Side-chain replacements in an antibody Fv modelled against Enterococcus prebacteriocin

Target, prebacteriocin from Enterococcus (possibly a single domain): MSKEKVTLMMDQLSIAYADEQVAAISELQDMLLNAAQELEKTDDTGLVAANLTGKIAIYSLGHHNQVPIAVSTLYYQIKRDAEKYKGIAITAMMVPVWGIL

Starting Fv: VH: QVQLQQSGPRLVRPSQTLSLTCAISGDSGSKAIQIWSWIRQSPSRGLEWLGRTLYFESWTNDYAVSVKSRITVNPDTSRNQFTLQLNSVTPEDTALYYCARGDFDIYTGIFIGFEYWGQGTLVTVSS VL: QSALTQPASVSGSPGQSITISCTGTSSDFGGFGFINWYQQHPDKAPKVLLYEDSRRASGVSSRFSGSKSGNTASLTISGLQAEDQADYHCSSHDFFTPDVFGGGTKLTVL

Structure prediction before any mutation:
Amino acid sequence: MSKEKVTLMMDQLSIAYADEQVAAISELQDMLLNAAQELEKTDDTGLVAANLTGKIAIYSLGHHNQVPIAVSTLYYQIKRDAEKYKGIAITAMMVPVWGIL
Amino acid sequence: QVQLQQSGPRLVRPSQTLSLTCAISGDSGSKAIQIWSWIRQSPSRGLEWLGRTLYFESWTNDYAVSVKSRITVNPDTSRNQFTLQLNSVTPEDTALYYCARGDFDIYTGIFIGFEYWGQGTLVTVSS
Amino acid sequence: QSALTQPASVSGSPGQSITISCTGTSSDFGGFGFINWYQQHPDKAPKVLLYEDSRRASGVSSRFSGSKSGNTASLTISGLQAEDQADYHCSSHDFFTPDVFGGGTKLTVL
């Protein structure tokens, strides 16, 4: 079960990484490469999916909700694996807060 | 407790600009990206998301296609508030206007929706 | 963008179960979009009930459940109580498209 999920997610990452629009954007290339390396190291599809879906969403918000179709496809392919990390407070957030005067 | 308090005129003439303000108090920090939105409600159209501003590295905006040519949402950090301006209004812009906040968790990819709402401002557009 | 379609009204008796539908186009759901549900009592702002199709917001009774299949999402309320009489709104979102709301459904508890 988990071995099949790891193989599937690695294939999904590889397809997105090979996309021409992704290849033109170093931030997206690095994001996908880092996710693949972490998946290979940990075999933890849920944690990798949770981290990667968050990074994709932040990228989209910073770019007027626009990402290459290969990246939005990947996001929805892996989103369900991220669900088991719901409620885990990963608080290493360096996102600026509103009104920090 | 985050509190959103709305202010602005309740009557606006056609072709003029509708301006509303949402003042923010309470919460001093967040572990999530805060999405500050304007949403309106009318009997004929139901709830309609109009646009938002958010801060991540800088302030960015996004708007509903239906109003994109007429709308501006601006943060005002010096007054701890954000504003709506809707230009060239018509009677079809008559609605109950809400400001709202929803939080996006960047590590889980979770958005629960708009959990914090202002009290609402009923705006009538008529001559 | 298009509005999500909800029935204008539904009704049920105390103790019964009811289901409210929310139907969009494939572009509204994208095949991958998430549905939120809001409850709104008269003269009050909406309150989040469910998010990501079926997850309950904090403090929401397990009597509220959600599902999505194809371009249709459903909110089911079991064990109806008088306090459930309210308007119910669905919304569709993803991080790549703006939020879209349904027209709302008025639930009457008879």

The site is largely helical. On one side, target I58 and L61 meet hydrophobic residues of the antibody heavy chain (HC), which also covers target W98. The light chain (LC) sets aromatic rings against target Y75 and Y76 and initially forms salt bridges with target K79 and E83. Binder residues are marked HC or LC throughout, and numbering is sequential along each chain rather than by an antibody scheme.

All structures and binding outcomes here are computed predictions, and none is an experimental measurement. Each mutant is built on the running best and compared with it, and its replacements are carried forward only if it ranks better.

1. HC I106→Y ranks about the same as the starting design, which remains the running best. This CDR-H3 position rests against target I58 with either side chain. The ring finds no additional partner, and a new hydrogen bond from the HC N61 backbone to target H64 brings no evident advantage.

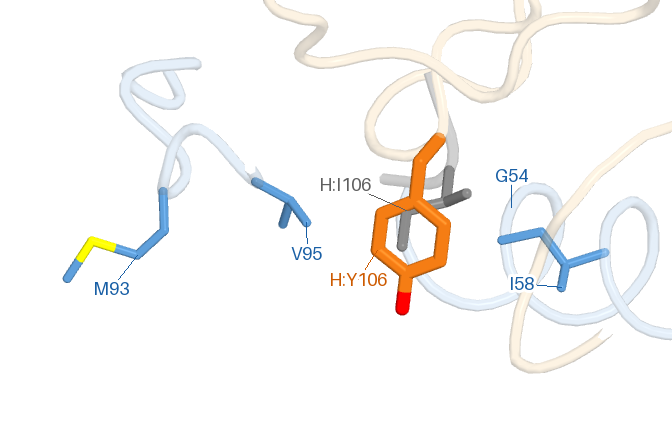
HC I106→Y, with the old side chain in gray, the new one in orange, and target G54, I58, M93 and V95 in blue. In every panel, a dashed line is a polar contact in that particular model; the text counts only contacts that most of the models share.

2. HC D105→G is computed to be favorable and enters the running best. Neither residue at this CDR-H3 position holds a steady target contact, but the pose shifts. HC T60, HC N61 and HC D62 engage target H64, while the LC salt bridges to target K79 and E83 and the packing of HC Y107 against target I90 are lost. Glycine may help indirectly, by freeing the loop backbone or removing a charge.

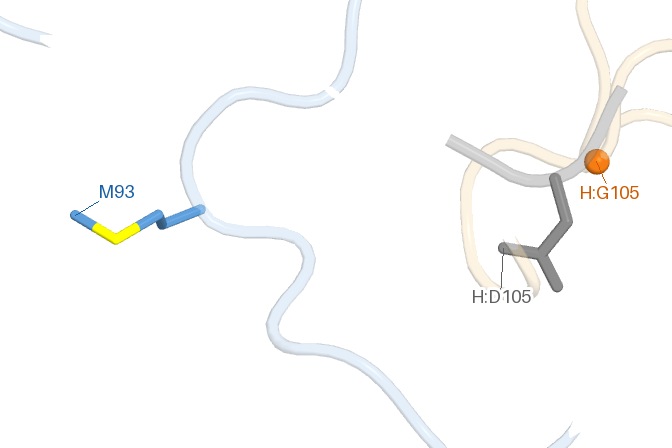
HC D105→G, shown with target M93.

3. LC F96→W ranks far worse. The CDR-L3 phenylalanine sits in a pocket lined by target I56, S60, V67, S72, Y75 and Y76. With tryptophan, the complex cannot be modelled reliably, so there are no new contacts to interpret. The pocket is plausibly too tight for the larger indole ring.

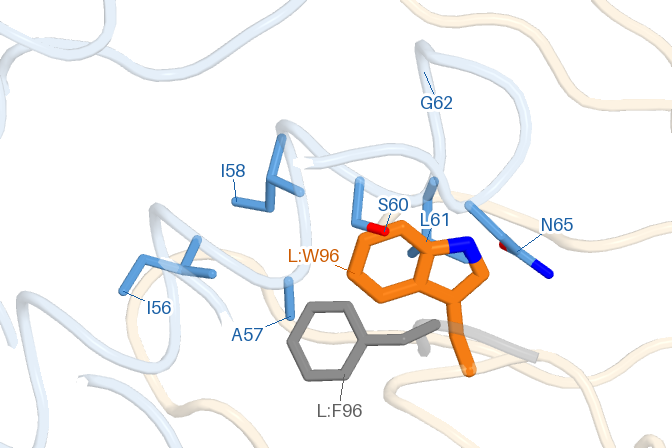
LC F96→W laid onto the earlier pose, with target I56, A57, S60, L61 and N65.

4. HC L54→M leaves computed binding essentially unchanged. Both side chains lie against target L61 from CDR-H2. As the pose shifts, contacts form with target G62 and Y76, and HC I110 leaves target K86. Either medium-sized hydrophobic residue appears adequate here, and leucine stays.

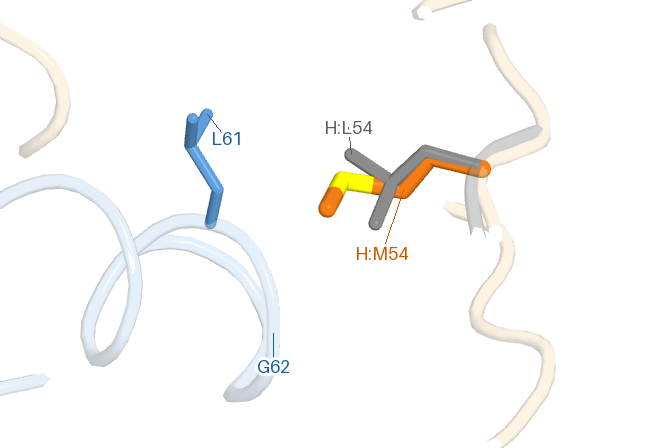
HC L54→M beside target L61 and G62, with the old binder laid onto the new pose.

5. With HC I35→F and LC R55→P together, computed binding goes down. The CDR-H1 phenylalanine still meets target L61, but proline in CDR-L2 loses the hydrogen bond that arginine donates to the backbone of target E83. The pose moves, HC I33 leaves target I58, and HC D62 switches from target H64 to N65. Added bulk, the missing bond or proline's rigidity could each contribute, and this mutant does not separate them.

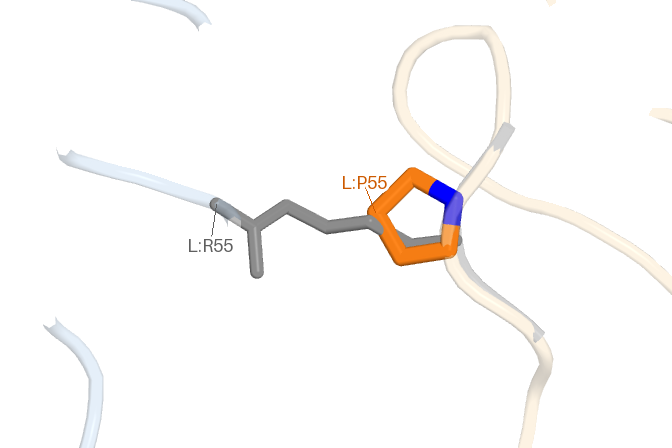
LC R55→P, with the old binder laid onto the new pose and no target residue near enough to draw.

6. The pair LC F34→T and LC R55→K is computed to be unfavorable. The CDR-L1 phenylalanine lies across target K79 and E83, whereas the short threonine only grazes the former. Lysine retains arginine's charge but not its hydrogen bond to the target E83 backbone. Elsewhere, HC T60 loses target H64, and LC K68 is no longer near the like charge of target K79. Both replacements give up contacts, so neither can be blamed alone.

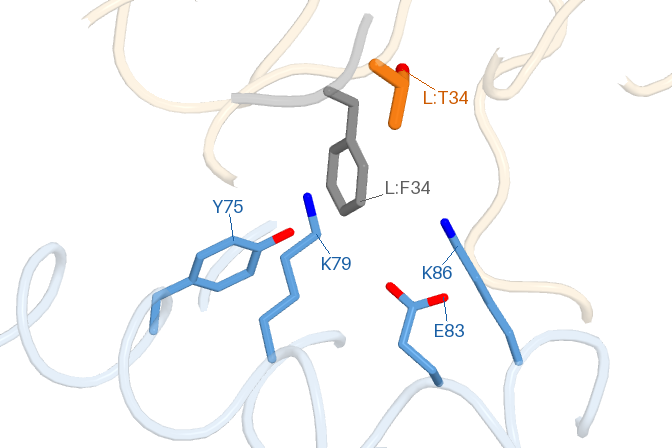
LC F34→T with target Y75, K79, E83 and K86.

7. LC F32→H ranks better and is carried forward alongside HC D105→G. In CDR-L1, histidine rests against target Y76 just as phenylalanine does, so the contacts do not explain the gain. A smaller, more polar ring may suit this spot by keeping the aromatic contact while being easier to solvate.

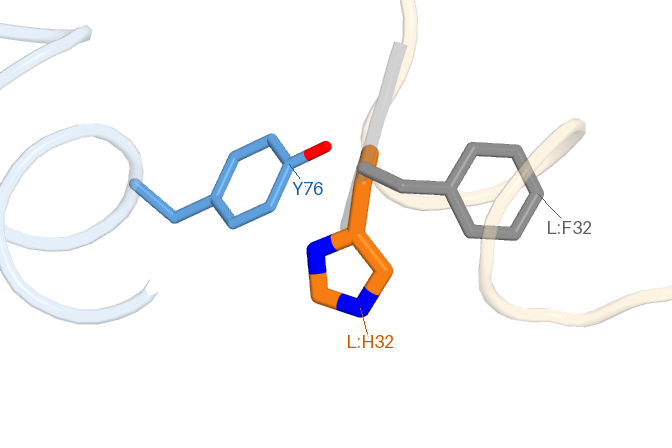
LC F32→H next to target Y76.

8. Computed binding goes down sharply with HC R52→L. The CDR-H2 arginine donates a hydrogen bond to target N65, which leucine cannot do, and the mutant has no dependable placement on the target. The size of the loss suggests that arginine may also help organize the surrounding loops.

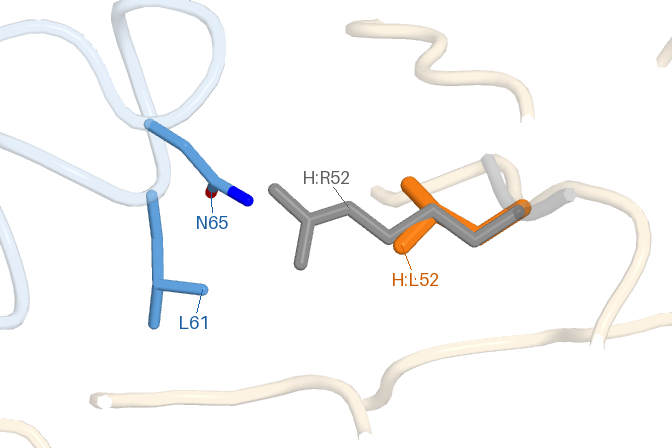
HC R52→L laid onto the earlier pose, with target L61 and N65.

9. LC F96→T is computed to be strongly unfavorable. Threonine hydrogen-bonds to target S60 and touches target L61, but gives up the extensive packing of the ring. In the shifted pose, LC F95 takes over part of the pocket, while LC E52 loses a salt bridge to target K86 and LC R55 its bond to target E83. Since tryptophan also fares badly, the pocket appears to favor the size and shape of phenylalanine.

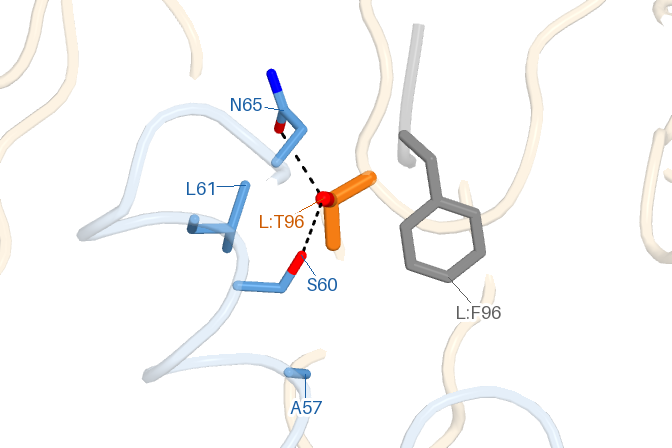
LC F96→T with target A57, S60, L61 and N65, the old binder laid onto the new pose.

10. HC I106→Y, now made alongside HC G105 and LC H32, ranks level with the running best. Isoleucine here only brushes target I58 and W98, and tyrosine has no persistent contact. With so little packing at stake, the exchange probably has little to alter.

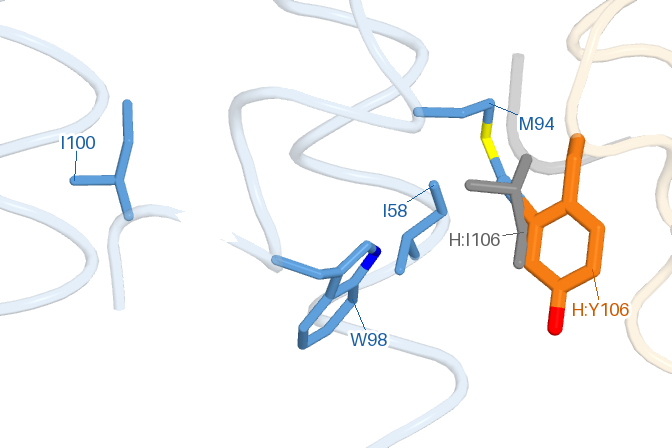
HC I106→Y with target I58, M94, W98 and I100.

11. LC F34→Y is computed to be neutral. The ring stays against target K79 and gains a hydrogen bond to target K86, but no longer covers target E83. Across the interface, HC T60 gains contacts and HC D62 moves from target H64 to N65. These gains and losses may roughly cancel.

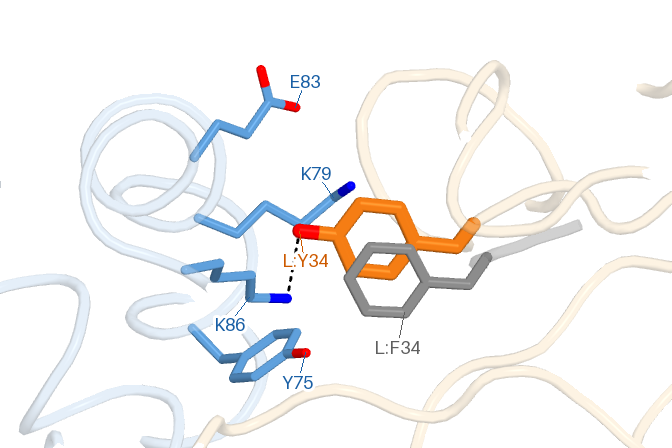
LC F34→Y with target Y75, K79, E83 and K86.

12. The mutant combining HC R52→T and HC F56→M ranks far worse. In the running best, these CDR-H2 residues supply a hydrogen bond to target N65 and packing against target I58, respectively. The new complex is too uncertain to read. Losing the arginine could suffice, as in mutant 8, so the effect of methionine remains unknown.

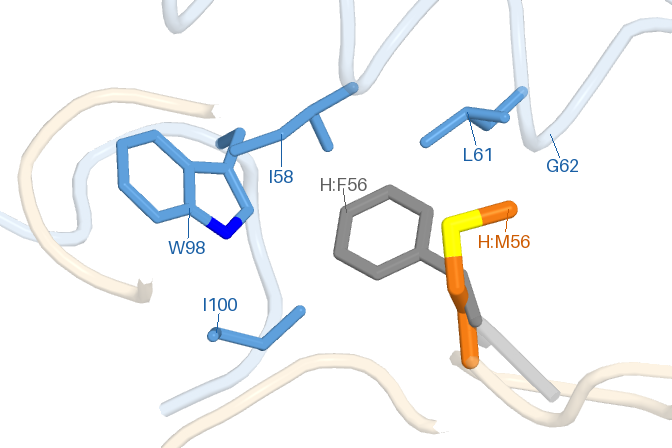
HC F56→M laid onto the earlier pose, with target I58, L61, G62, W98 and I100.

13. HC Y107→V makes no appreciable difference to the ranking. Both residues merely skim target I90 from CDR-H3, so the large ring seems dispensable in this pose. HC R52 and HC T60 gain hydrogen bonds to the target L61 backbone, while HC D62 releases target H64.

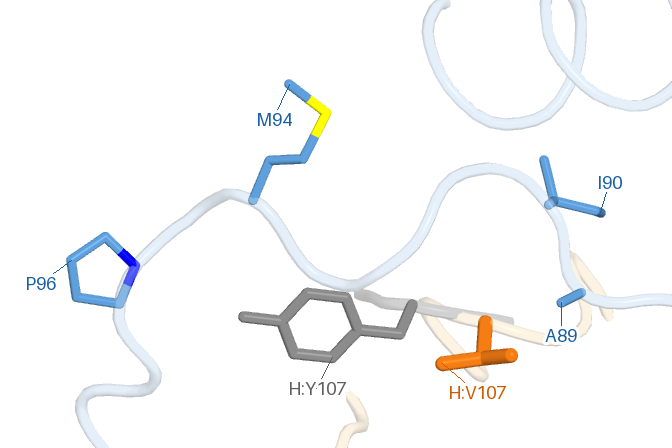
HC Y107→V with target A89, I90, M94 and P96.

14. HC E57→T together with HC F104→N ranks worse. HC position 57, in CDR-H2, has no steady partner before or after. The CDR-H3 phenylalanine spans target A57, I58 and L61, and the smaller, polar asparagine reaches only the last of these. The pose shifts and LC R55 loses its bond to target E83. Poorer coverage of the hydrophobic patch is a plausible cause, though the pair alone cannot establish it.

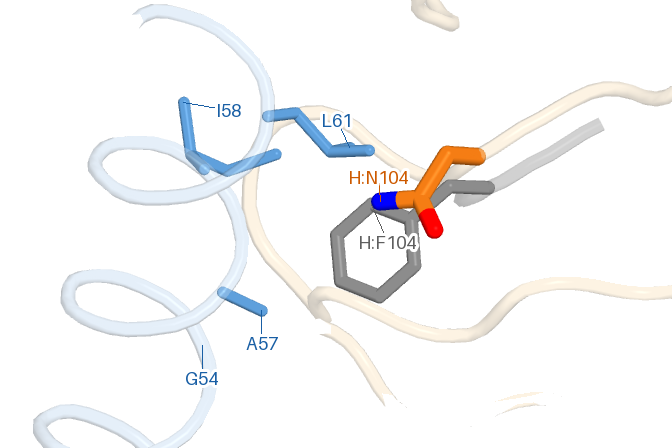
HC F104→N with target G54, A57, I58 and L61.

15. With HC E57→T alone, computed binding holds steady. The position still makes no lasting contact, although the interactions of HC T60 and HC D62 with the target rearrange. This points to HC F104→N as the likely source of the loss in mutant 14.

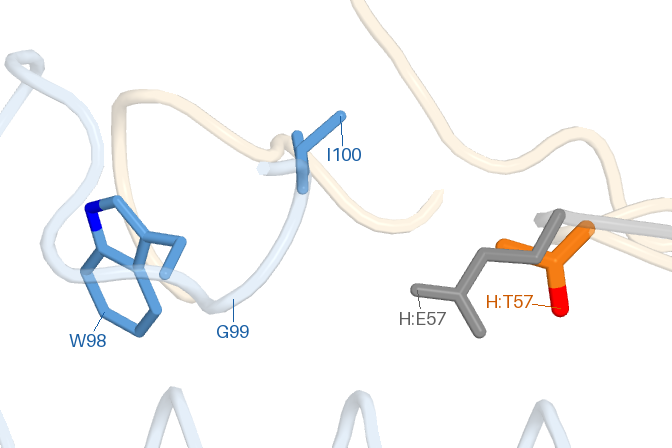
HC E57→T with target W98, G99 and I100.

16. With LC F95→Y and LC T97→K, computed binding goes up, and both CDR-L3 replacements join the running best. Tyrosine preserves the packing against target A57 and L61 and the backbone hydrogen bond to target S60. Lysine, like threonine, is only in glancing contact with target N65. The pose shifts, but the unchanged partners do not explain the improvement, and neither replacement can be credited separately.

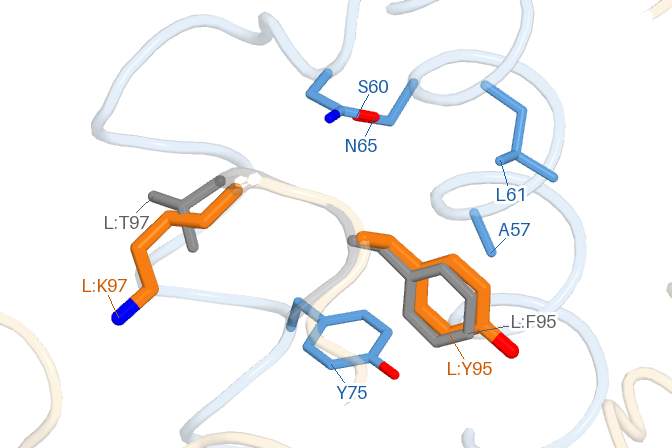
LC F95→Y and LC T97→K with target A57, S60, L61, N65 and Y75.

17. HC I110→F is computed to be unfavorable. The CDR-H3 isoleucine lightly touches target K86 and I90, whereas phenylalanine lies more fully against the lysine alone. These contacts do not readily account for the loss. The ring may fit the loop less well than the compact, branched isoleucine.

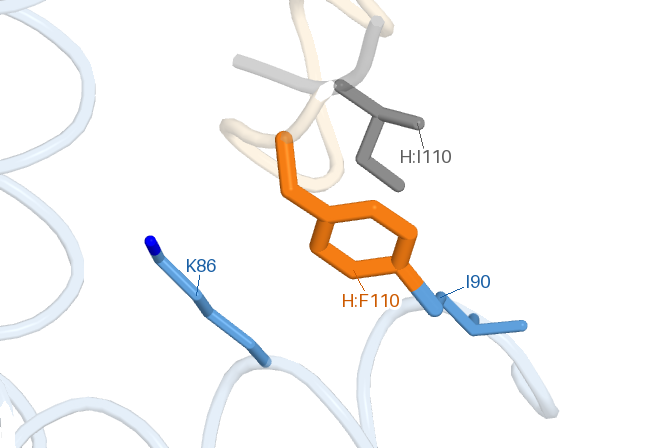
HC I110→F with target K86 and I90.

18. LC F34→Y, now in the presence of LC Y95 and LC K97, ranks about the same and is not retained. Tyrosine keeps the packing against target K79 and E83 and adds a hydrogen bond to the glutamate. As in mutant 11, the extra bond brings no clear benefit, perhaps because water can satisfy these polar groups equally well.

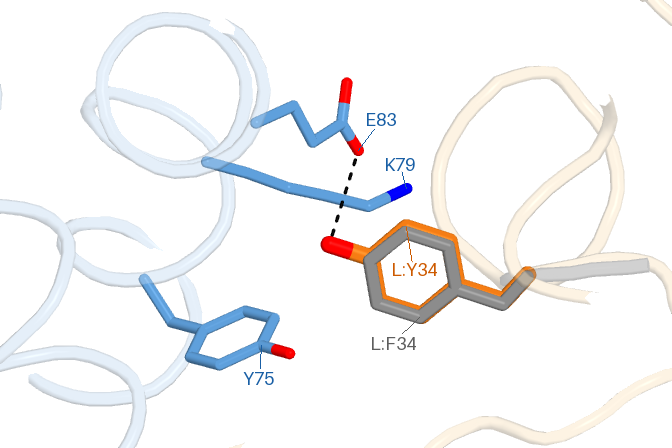
LC F34→Y with target Y75, K79 and E83.

The overall best is mutant 16, which carries HC D105→G, LC F32→H, LC F95→Y and LC T97→K. It ranks far better than the starting design, and its interface is predicted with confidence.

Final Fv: VH: QVQLQQSGPRLVRPSQTLSLTCAISGDSGSKAIQIWSWIRQSPSRGLEWLGRTLYFESWTNDYAVSVKSRITVNPDTSRNQFTLQLNSVTPEDTALYYCARGDFGIYTGIFIGFEYWGQGTLVTVSS VL: QSALTQPASVSGSPGQSITISCTGTSSDFGGHGFINWYQQHPDKAPKVLLYEDSRRASGVSSRFSGSKSGNTASLTISGLQAEDQADYHCSSHDYFKPDVFGGGTKLTVL

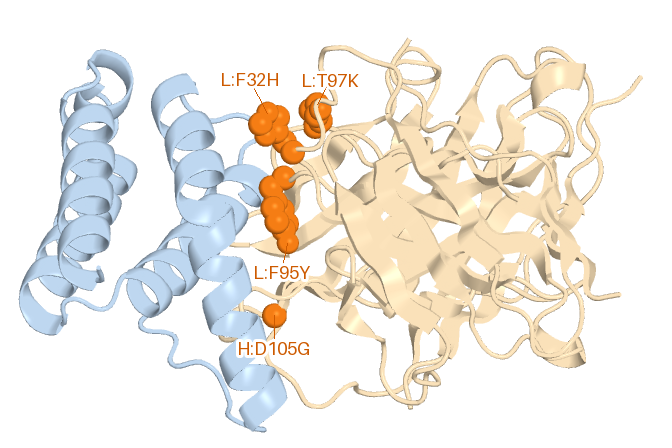
The whole final complex, with the target in pale blue, the binder in pale orange, and side chains that differ from the start as orange spheres.

For this target, the predictions most strongly favor phenylalanine at LC 96, filling the pocket between target I56 and Y76, and arginine at HC 52, hydrogen-bonded to target N65. They also favor hydrophobic coverage of target A57, I58 and L61, supplied by HC F104 with HC I33, HC I35, HC F56, LC Y95 and either leucine or methionine at HC 54. Along target K79 and E83, phenylalanine and tyrosine serve equally at LC 34. Arginine appears preferable at LC 55, although it is replaced only in double mutants.

Around this core, the predictions favor glycine at HC 105, histidine at LC 32 against target Y76, and the combination of LC Y95 with LC K97. HC 57, HC 106 and HC 107 tolerate the replacements tried. The predictions argue against enlarging or shrinking LC F96, removing HC R52, placing phenylalanine at HC 110 and, probably, putting a small polar residue at HC 104. An added hydrogen bond or a bigger ring does not by itself raise computed binding.